The starting design was a 63-residue helical minibinder, modelled against a lipoprotein from Bacillaceae at a site formed by helices and a connecting loop. All structures and binding effects described here were computed, and none of the binders was made or assayed.

Target sequence: MKKITNNLLAFSAVLMLSACGADSEAEIVMDAQIEQQSTKPYHGVASNTDQNDVDIHLQSAVVVYADNAGYYLRQTINHLESIAPLFEDDTLGEHEVKAIQRVIIYIKEKSVDFMAQERPMEFDGFHNINLSLLTEIDALERVLDNMETPISPLQIQNARVYYENSVISHQQLEMEYQSLAEELGFY

Starting binder sequence: MSPDIQERFRRMFLILFKIMREFGITSFYEFFKRFRDPYFRKVFKEEGFSDDDIEEFFRYLFR

In silico complex, binder last:
């Protein structure tokens, strides 16, 4: 028990420290994305009378997909963060489990909707990282679906691990988005 | 991508997750190595998808 607890706490702390640096870069990317949305109407991204025909290098499916990816990243992290407090204690009630399940179902539905659109080749790496995120989300859903009353501390710890891995995978996805944004000239 | 294809892919993703759970597959790489498994294809075909639909989805997913 102590070894397992110490390893999980140490991994969580290390991941938090690494995420602190990644969060700063992700925050910068998200701020730039928000600022870009303010400069370009979000709902007016459909090509681009406001950028005129000079948009030959910017009008591609790449720009549309990048805007959708940025929105997807923000939706998903907001929902992941909304359930973070529920993993802080070693107790979960049935109500909390159902709240987490609703968030997980929402994230999966939004991810499927996002992936079910035409993907430019530039985003194949982003897509592959998103598949890894979905693997962690699906694993979390499996653990939650198999919880039995009374919910054991082991079941809670398994769920917490998959939740934490989901957050890490999301940070990797944000880092890939930032790299693509710089490479492709978005910010 | 047409709205009909988007909706088809959405449905096929949901089935993919069901298959992964049923067979204990925990990564898309593991699923990709087995995507020609006749049993997986049977599950999609039972839901009304043609062989062409299945191939198009897998090319898109694992391109």
């Amino acid at each position: 028990m102590k070894k397992i607890t110490n390893n999980l706490l140490a991994f969580s702390a290390v991941l938090m420290l690494s995420a602190c640096g990644a969060d700063s870069e992700a925050e910068i990317v998200m701020d730039a994305q928000i600022e870009q949305q303010s400069t370009k109407p979000y709902h007016g991204v459909a090509s681009n009378t406001d950028q005129n025909d000079v948009d030959i290098h910017l009008q591609s499916a790449v720009v549309v997909y990048a805007d959708n990816a940025g929105y997807y990243l923000r939706q998903t992290i907001n929902h992941l963060e909304s359930i973070a407090p529920l993993f802080e204690d070693d107790t979960l009630g049935e109500h909390e489990v159902k709240a987490i399940q609703r968030v997980i179902i929402y994230i999966k539905e939004k991810s499927v909707d996002f992936m079910a659109q035409e993907r430019p080749m530039e985003f194949d790496g982003f897509h592959n990282i998103n598949l890894s995120l979905l693997t962690e989300i699906d694993a979390l859903e499996r653990v939650l679906d198999n919880m039995e009353t009374p919910i054991s501390p082991l079941q809670i710890q398994n769920a917490r691990v998959y939740y934490e891995n989901s957050v890490i995978s999301h940070q990797q996805l944000e880092m890939e988005y930032q790299s693509l944004a710089e490479e492709l000239g978005f910010y | 991508m047409s709205p009909d294809i988007q909706e088809r892919f959405r449905r096929m993703f949901l089935i993919l997750f069901k298959i992964m759970r049923e067979f204990g597959i925990t990564s898309f790489y593991e699923f990709f190595k087995r995507f020609r498994d006749p049993y997986f294809r049977k599950v999609f075909k039972e839901e009304g998808f043609s062989d062409d639909d299945i191939e198009e989805f897998f090319r898109y997913l694992f391109r």

The binder's first helix supplied much of the interface (residues numbered above 100 belong to the target). Phe13 and Phe17 lay on a patch formed by the target's Lys108, Val112, Met115 and Leu134, flanked by salt bridges from Arg10 to Asp113 and from Arg21 to Glu141 and Asp145. Phe28, in the second helix, rested on Leu131, while the binder's C-terminal end met the target between Met115 and Leu131.

The first mutant had alanine in place of Leu61, a fourth-helix residue that touched the target's Leu131 and made a backbone hydrogen bond to His127. It was predicted to boost binding and became the current lead. Ala61 kept the hydrogen bond and gave up Leu131, while the binder's Phe9 gained contact with Ala116, and Leu14 and Phe17 with Val112. The smaller side chain may have let the first helix settle closer.

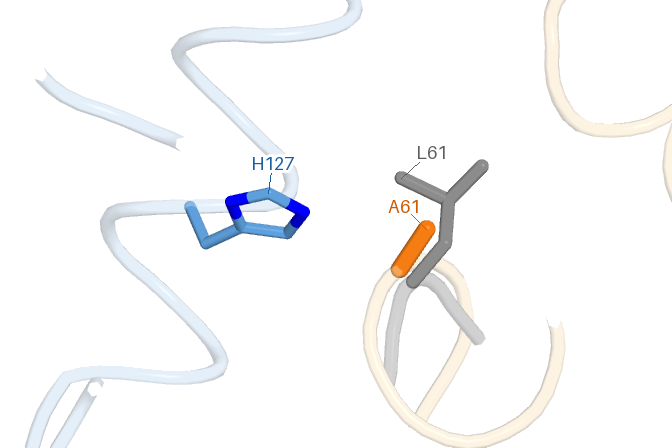
Alanine (orange) in place of Leu61 (gray), with the target's His127 (blue). Only one of the repeated predictions is pictured each time, with dashes for its possible hydrogen bonds; only those that persist from model to model count as bonds in the text.

The next mutant combined arginine in place of Leu14, leucine in place of Met20 and threonine in place of Ser50. Leu14 had touched Val112, Met20 had made a backbone hydrogen bond to Arg142, and Ser50 had no lasting target contact. By the model, the mutant was more likely to bind, and all three mutations were retained. Arg14 stayed on Val112 and added a salt bridge to Glu109, Leu20 lay against Thr135, and Thr50 remained unengaged. The new contacts plausibly outweighed losses at Phe9 and Ile25, although no mutation could be credited alone.

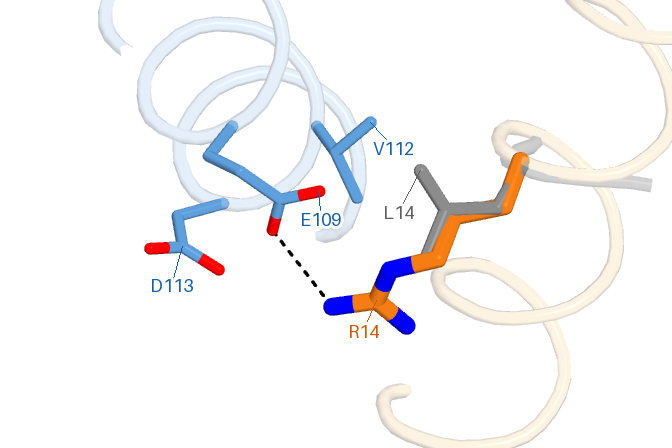
Arginine in place of Leu14, with the target's Glu109, Val112 and Asp113.

Glutamate in place of Arg21 was then paired with arginine in place of Tyr60. Arg21 had formed salt bridges with Asp138, Glu141 and Asp145, and Tyr60 had hydrogen-bonded to the backbone of Met115 and Gln117. The pair was predicted to diminish binding greatly and was dropped. Glu21 touched only Arg142, while Arg60 bonded to the Ala116 backbone and paired with Glu118. A negative charge facing the target's acidic cluster was a likely cost, though losing the aromatic ring may also have mattered.

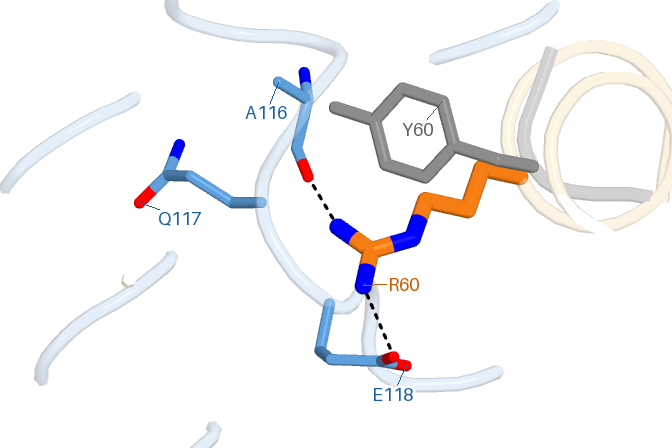
Arginine in place of Tyr60, with the target's Ala116, Gln117 and Glu118.

Methionine in place of Arg21 altered only that residue, which had sat near the positive Lys108 and Arg142 as well as its acidic partners. The model made this mutant less likely to bind than the current lead. Met21 still lay against Glu141 and Arg142 and made a backbone hydrogen bond to the latter, but the salt bridges were gone. This suggested that arginine's charge mattered beyond its long aliphatic stem.

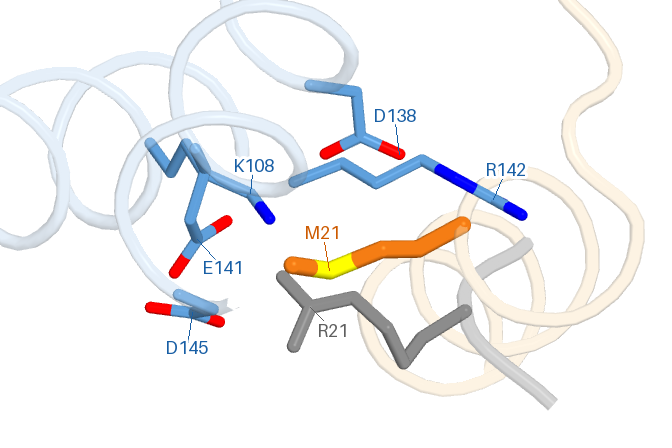
Methionine in place of Arg21, with the target's Asp138, Glu141, Arg142 and Asp145.

Another mutant carried methionine in place of Arg10, methionine in place of Phe17 and valine in place of Leu20. Arg10 had paired with Asp113, Phe17 had covered Lys108, Val112 and Leu134, and Leu20 had touched Thr135. It was far less likely to bind, by the model, and was discarded. It could not be placed reliably on the target, so no contacts explained the result. Changing so much of the first helix's binding face may have removed too much support.

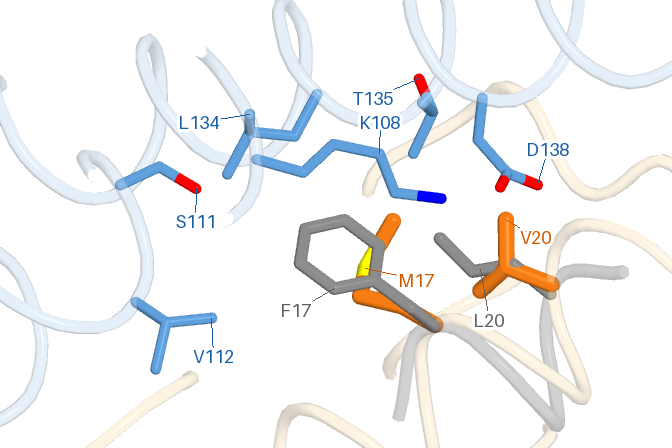
Methionine in place of Phe17 and valine in place of Leu20, overlaid on the earlier pose with the target's Lys108, Val112, Leu134 and Thr135.

Valine in place of Thr26 changed a loop residue that had only grazed Thr135, Ala139 and Arg142. This mutation was predicted to boost binding and was carried forward. Val26 nestled against Ala139 and Tyr162. Because valine and threonine are similar in size, a closer local fit seemed a likelier cause than added bulk.

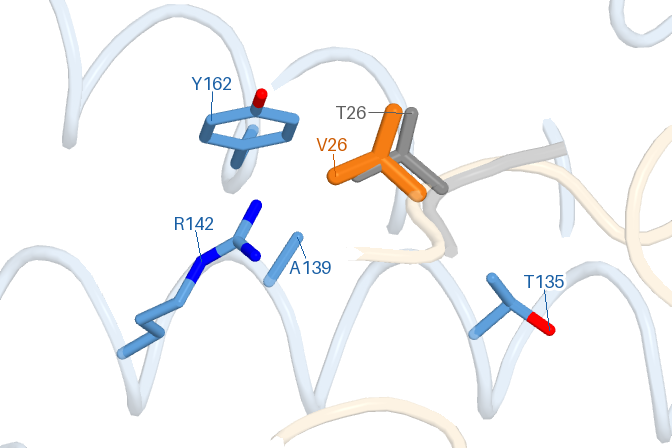
Valine in place of Thr26, with the target's Thr135, Ala139, Arg142 and Tyr162.

Next came arginine in place of Ala61, whose contact had been the backbone hydrogen bond to His127. The mutation was predicted to diminish binding sharply, and alanine stayed. No dependable binding arrangement emerged, which left the cause uncertain. Together with the earlier leucine result, it suggested little room for a large side chain here.

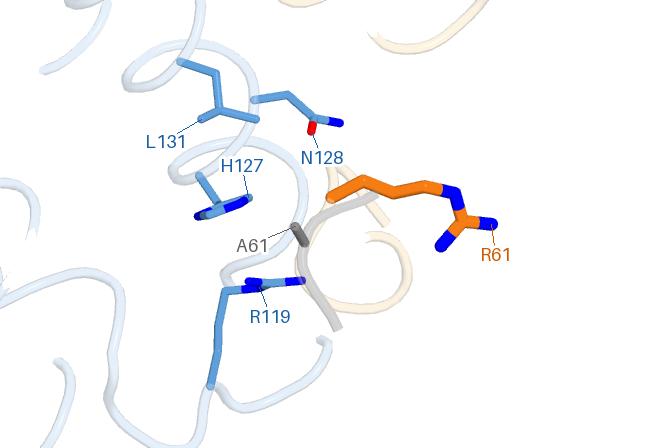
Arginine in place of Ala61, overlaid on the earlier pose with the target's Arg119, His127, Asn128 and Leu131.

Leucine in place of Ala61, a reversion beside His127, was combined with valine in place of Arg63, which had paired with Asp124 and hydrogen-bonded to the Arg119 backbone. By the model, this mutant was much less likely to bind, and the current lead stood. Leu61 regained Leu131, Val63 merely rested on Asp124, and first-helix contacts with Val112, His127 and Thr135 disappeared. Both the restored bulk and the lost salt bridge could have contributed.

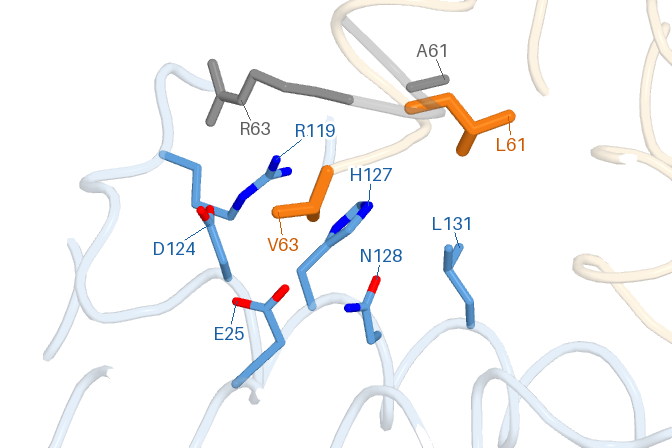
Valine in place of Arg63 and leucine in place of Ala61, with the target's Arg119, Asp124, His127 and Leu131.

Lysine in place of Arg10 was introduced with phenylalanine in place of Tyr60. Arg10 had touched Val112 and Ala116 while pairing with Asp113, and Tyr60 had bonded to the backbone of Met115 and Gln117. Together they were predicted to boost binding, and both entered the current lead. Lys10 preserved the salt bridge and added close contact with Asp113, while Phe60 lay across Met115, Ala116 and Gln117. The tyrosine hydroxyl thus appeared dispensable, though the gain could have come from either mutation.

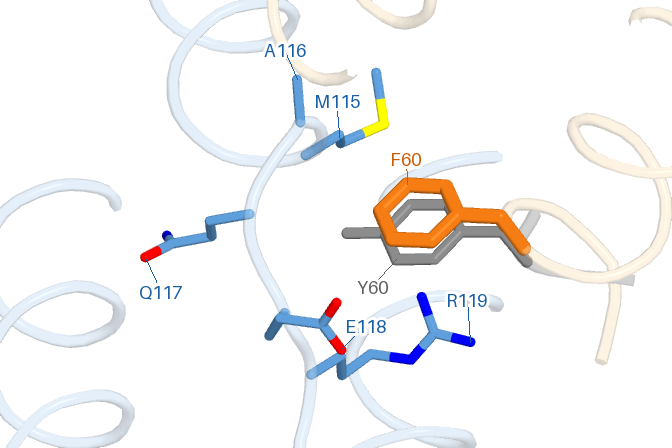
Phenylalanine in place of Tyr60, with the target's Met115 through Arg119.

Glycine in place of Phe13 removed the ring that had rested on Val112 and Met115. The mutant was far less likely to bind, by the model, and was set aside. Gly13 scarcely reached Val112, the binder shifted, and Leu20 lost Thr135 and Asp138. The ring probably anchored the helix on this nonpolar patch, and glycine's flexibility may have added to the cost.

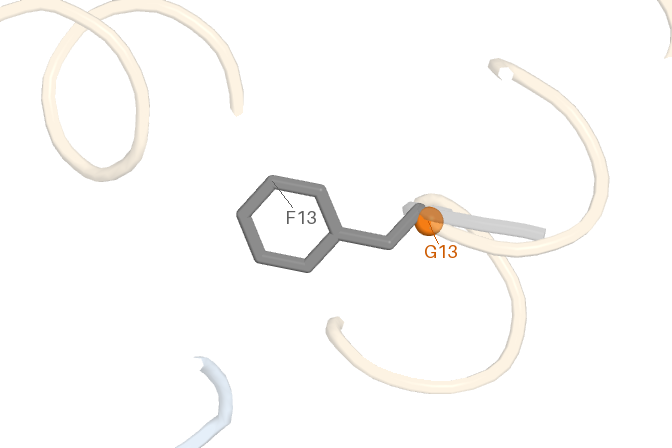
Glycine in place of Phe13, with the earlier binder overlaid on the new pose.

In the second helix, leucine in place of Phe28 was joined by leucine in place of Phe31. Phe28 had touched Leu131 and Ser132, whereas Phe31 had no consistent target partner. The model found this mutant more likely to bind, and it became the current lead. Leu28 additionally reached Asn128, Leu31 brushed Leu131, and the binder's Phe32 settled on Asn128 and Leu131. Val26 gained a backbone hydrogen bond to Thr135, although Arg14 lost its salt bridge. Smaller side chains may have let this helix seat more closely.

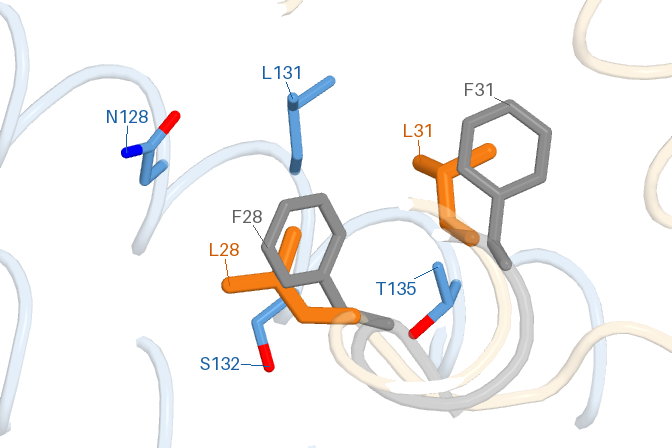
Leucines in place of Phe28 and Phe31, with the target's Asn128, Leu131, Ser132 and Thr135.

A further mutant had isoleucine in place of Phe60, which had lain across Met115 to Gln117, and glutamine in place of Arg63, the partner of Asp124. These mutations were predicted to diminish binding substantially and were not kept. Ile60 retained only its backbone hydrogen bond to Arg119, and Gln63 hardly met Arg119 or Asp124. The loss of ring contacts, the salt bridge or both probably loosened the binder's C-terminal end.

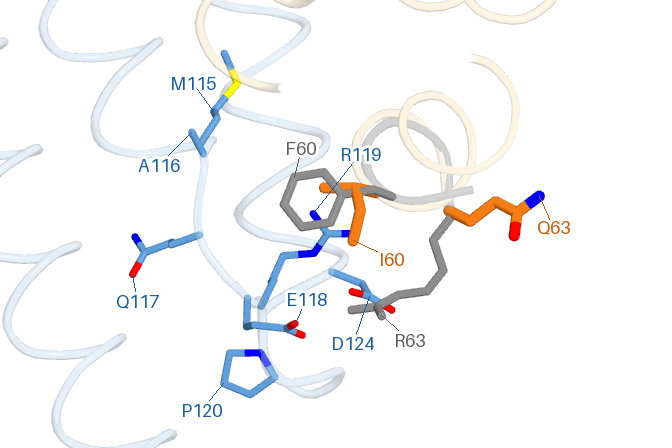
Isoleucine in place of Phe60 and glutamine in place of Arg63, with the target's Met115 through Pro120 and Asp124.

Aspartate in place of Phe17 changed the residue covering Lys108, Val112 and Leu134. By the model, binding became far less likely, so phenylalanine remained. Asp17 formed a salt bridge with Lys108 but left Val112 and Leu134, and it sat near the negative Asp138 and Glu141. The new ion pair apparently could not offset the lost nonpolar contact and the repulsion.

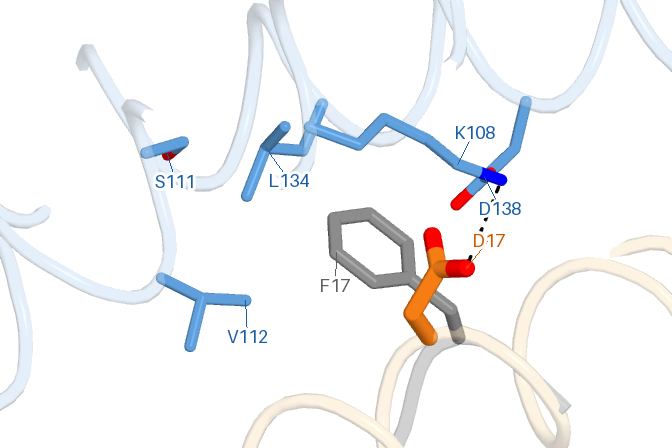
Aspartate in place of Phe17, with the target's Lys108, Val112, Leu134 and Asp138.

Asparagine in place of Val26 revisited the loop position that touched Ala139 and made a backbone hydrogen bond to Thr135. It was predicted to leave binding about unchanged, and valine was retained. Asn26 preserved those contacts and added hydrogen bonds to Arg142 and Tyr162. These may only have repaid the cost of stripping water from the amide, and the position evidently did not require a nonpolar residue.

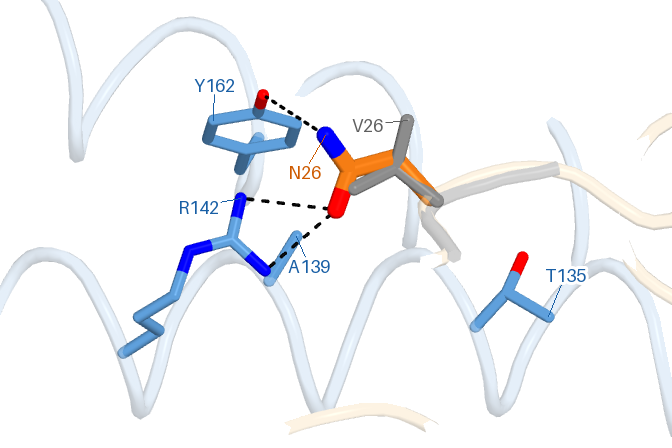
Asparagine in place of Val26, with the target's Thr135, Ala139, Arg142 and Tyr162.

Tyrosine in place of Arg21 was combined with aspartate in place of Arg63, changing the partners of the acidic cluster and of Asp124, respectively. The combination was predicted to diminish binding and was not adopted. Tyr21 lay along Asp138, Glu141, Arg142 and Asp145 and hydrogen-bonded to Asp145, while Asp63 made only glancing contact. Broad contact probably failed to replace the salt bridges, though the two mutations' effects could not be separated.

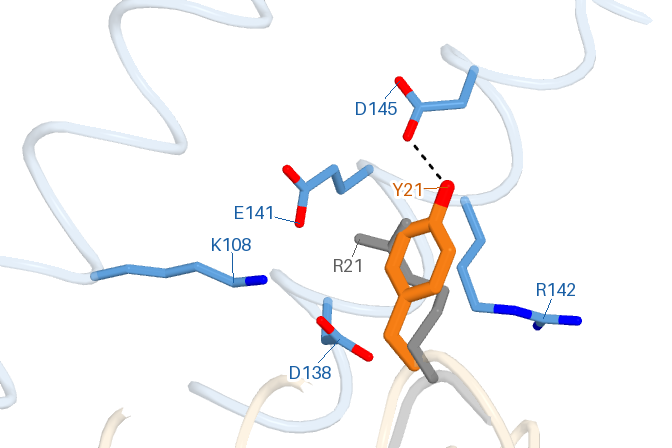
Tyrosine in place of Arg21, with the target's Asp138, Glu141, Arg142 and Asp145.

The best design overall was the lead that gained Leu28 and Leu31, and it also carried Lys10, Arg14, Leu20, Val26, Thr50, Phe60 and Ala61. By the model, it was far more likely to bind than the starting design, and its interface was predicted with confidence.

Final binder sequence: MSPDIQERFKRMFRILFKILREFGIVSLYELFKRFRDPYFRKVFKEEGFTDDDIEEFFRFAFR

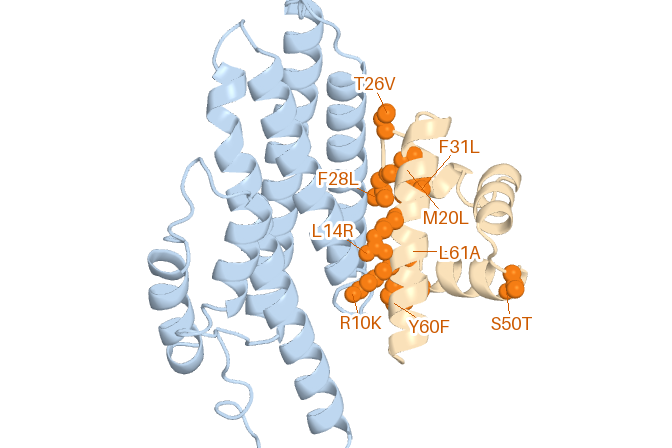
The final complex, with the target in pale blue, the binder in pale orange and the side chains that differ from the start as orange spheres.

The predictions favored a binder with a nonpolar center and positive charges around it. Phenylalanines at positions 13, 17 and 60 covered the target surface around Val112, Met115 and Leu134, while Lys10, Arg21 and Arg63 met Asp113, the acidic cluster around Glu141, and Asp124, respectively. Single mutations supported the roles of positions 13, 17 and 21, whereas the evidence for 10, 60 and 63, and for Arg14 and the leucines at 20, 28 and 31, came only from combinations. A small residue suited position 61, and either valine or asparagine suited position 26. The predictions argued against removing the aromatic rings, adding bulk at position 61, giving up the positive charge at 21 or 63, and placing acidic side chains near the target's own.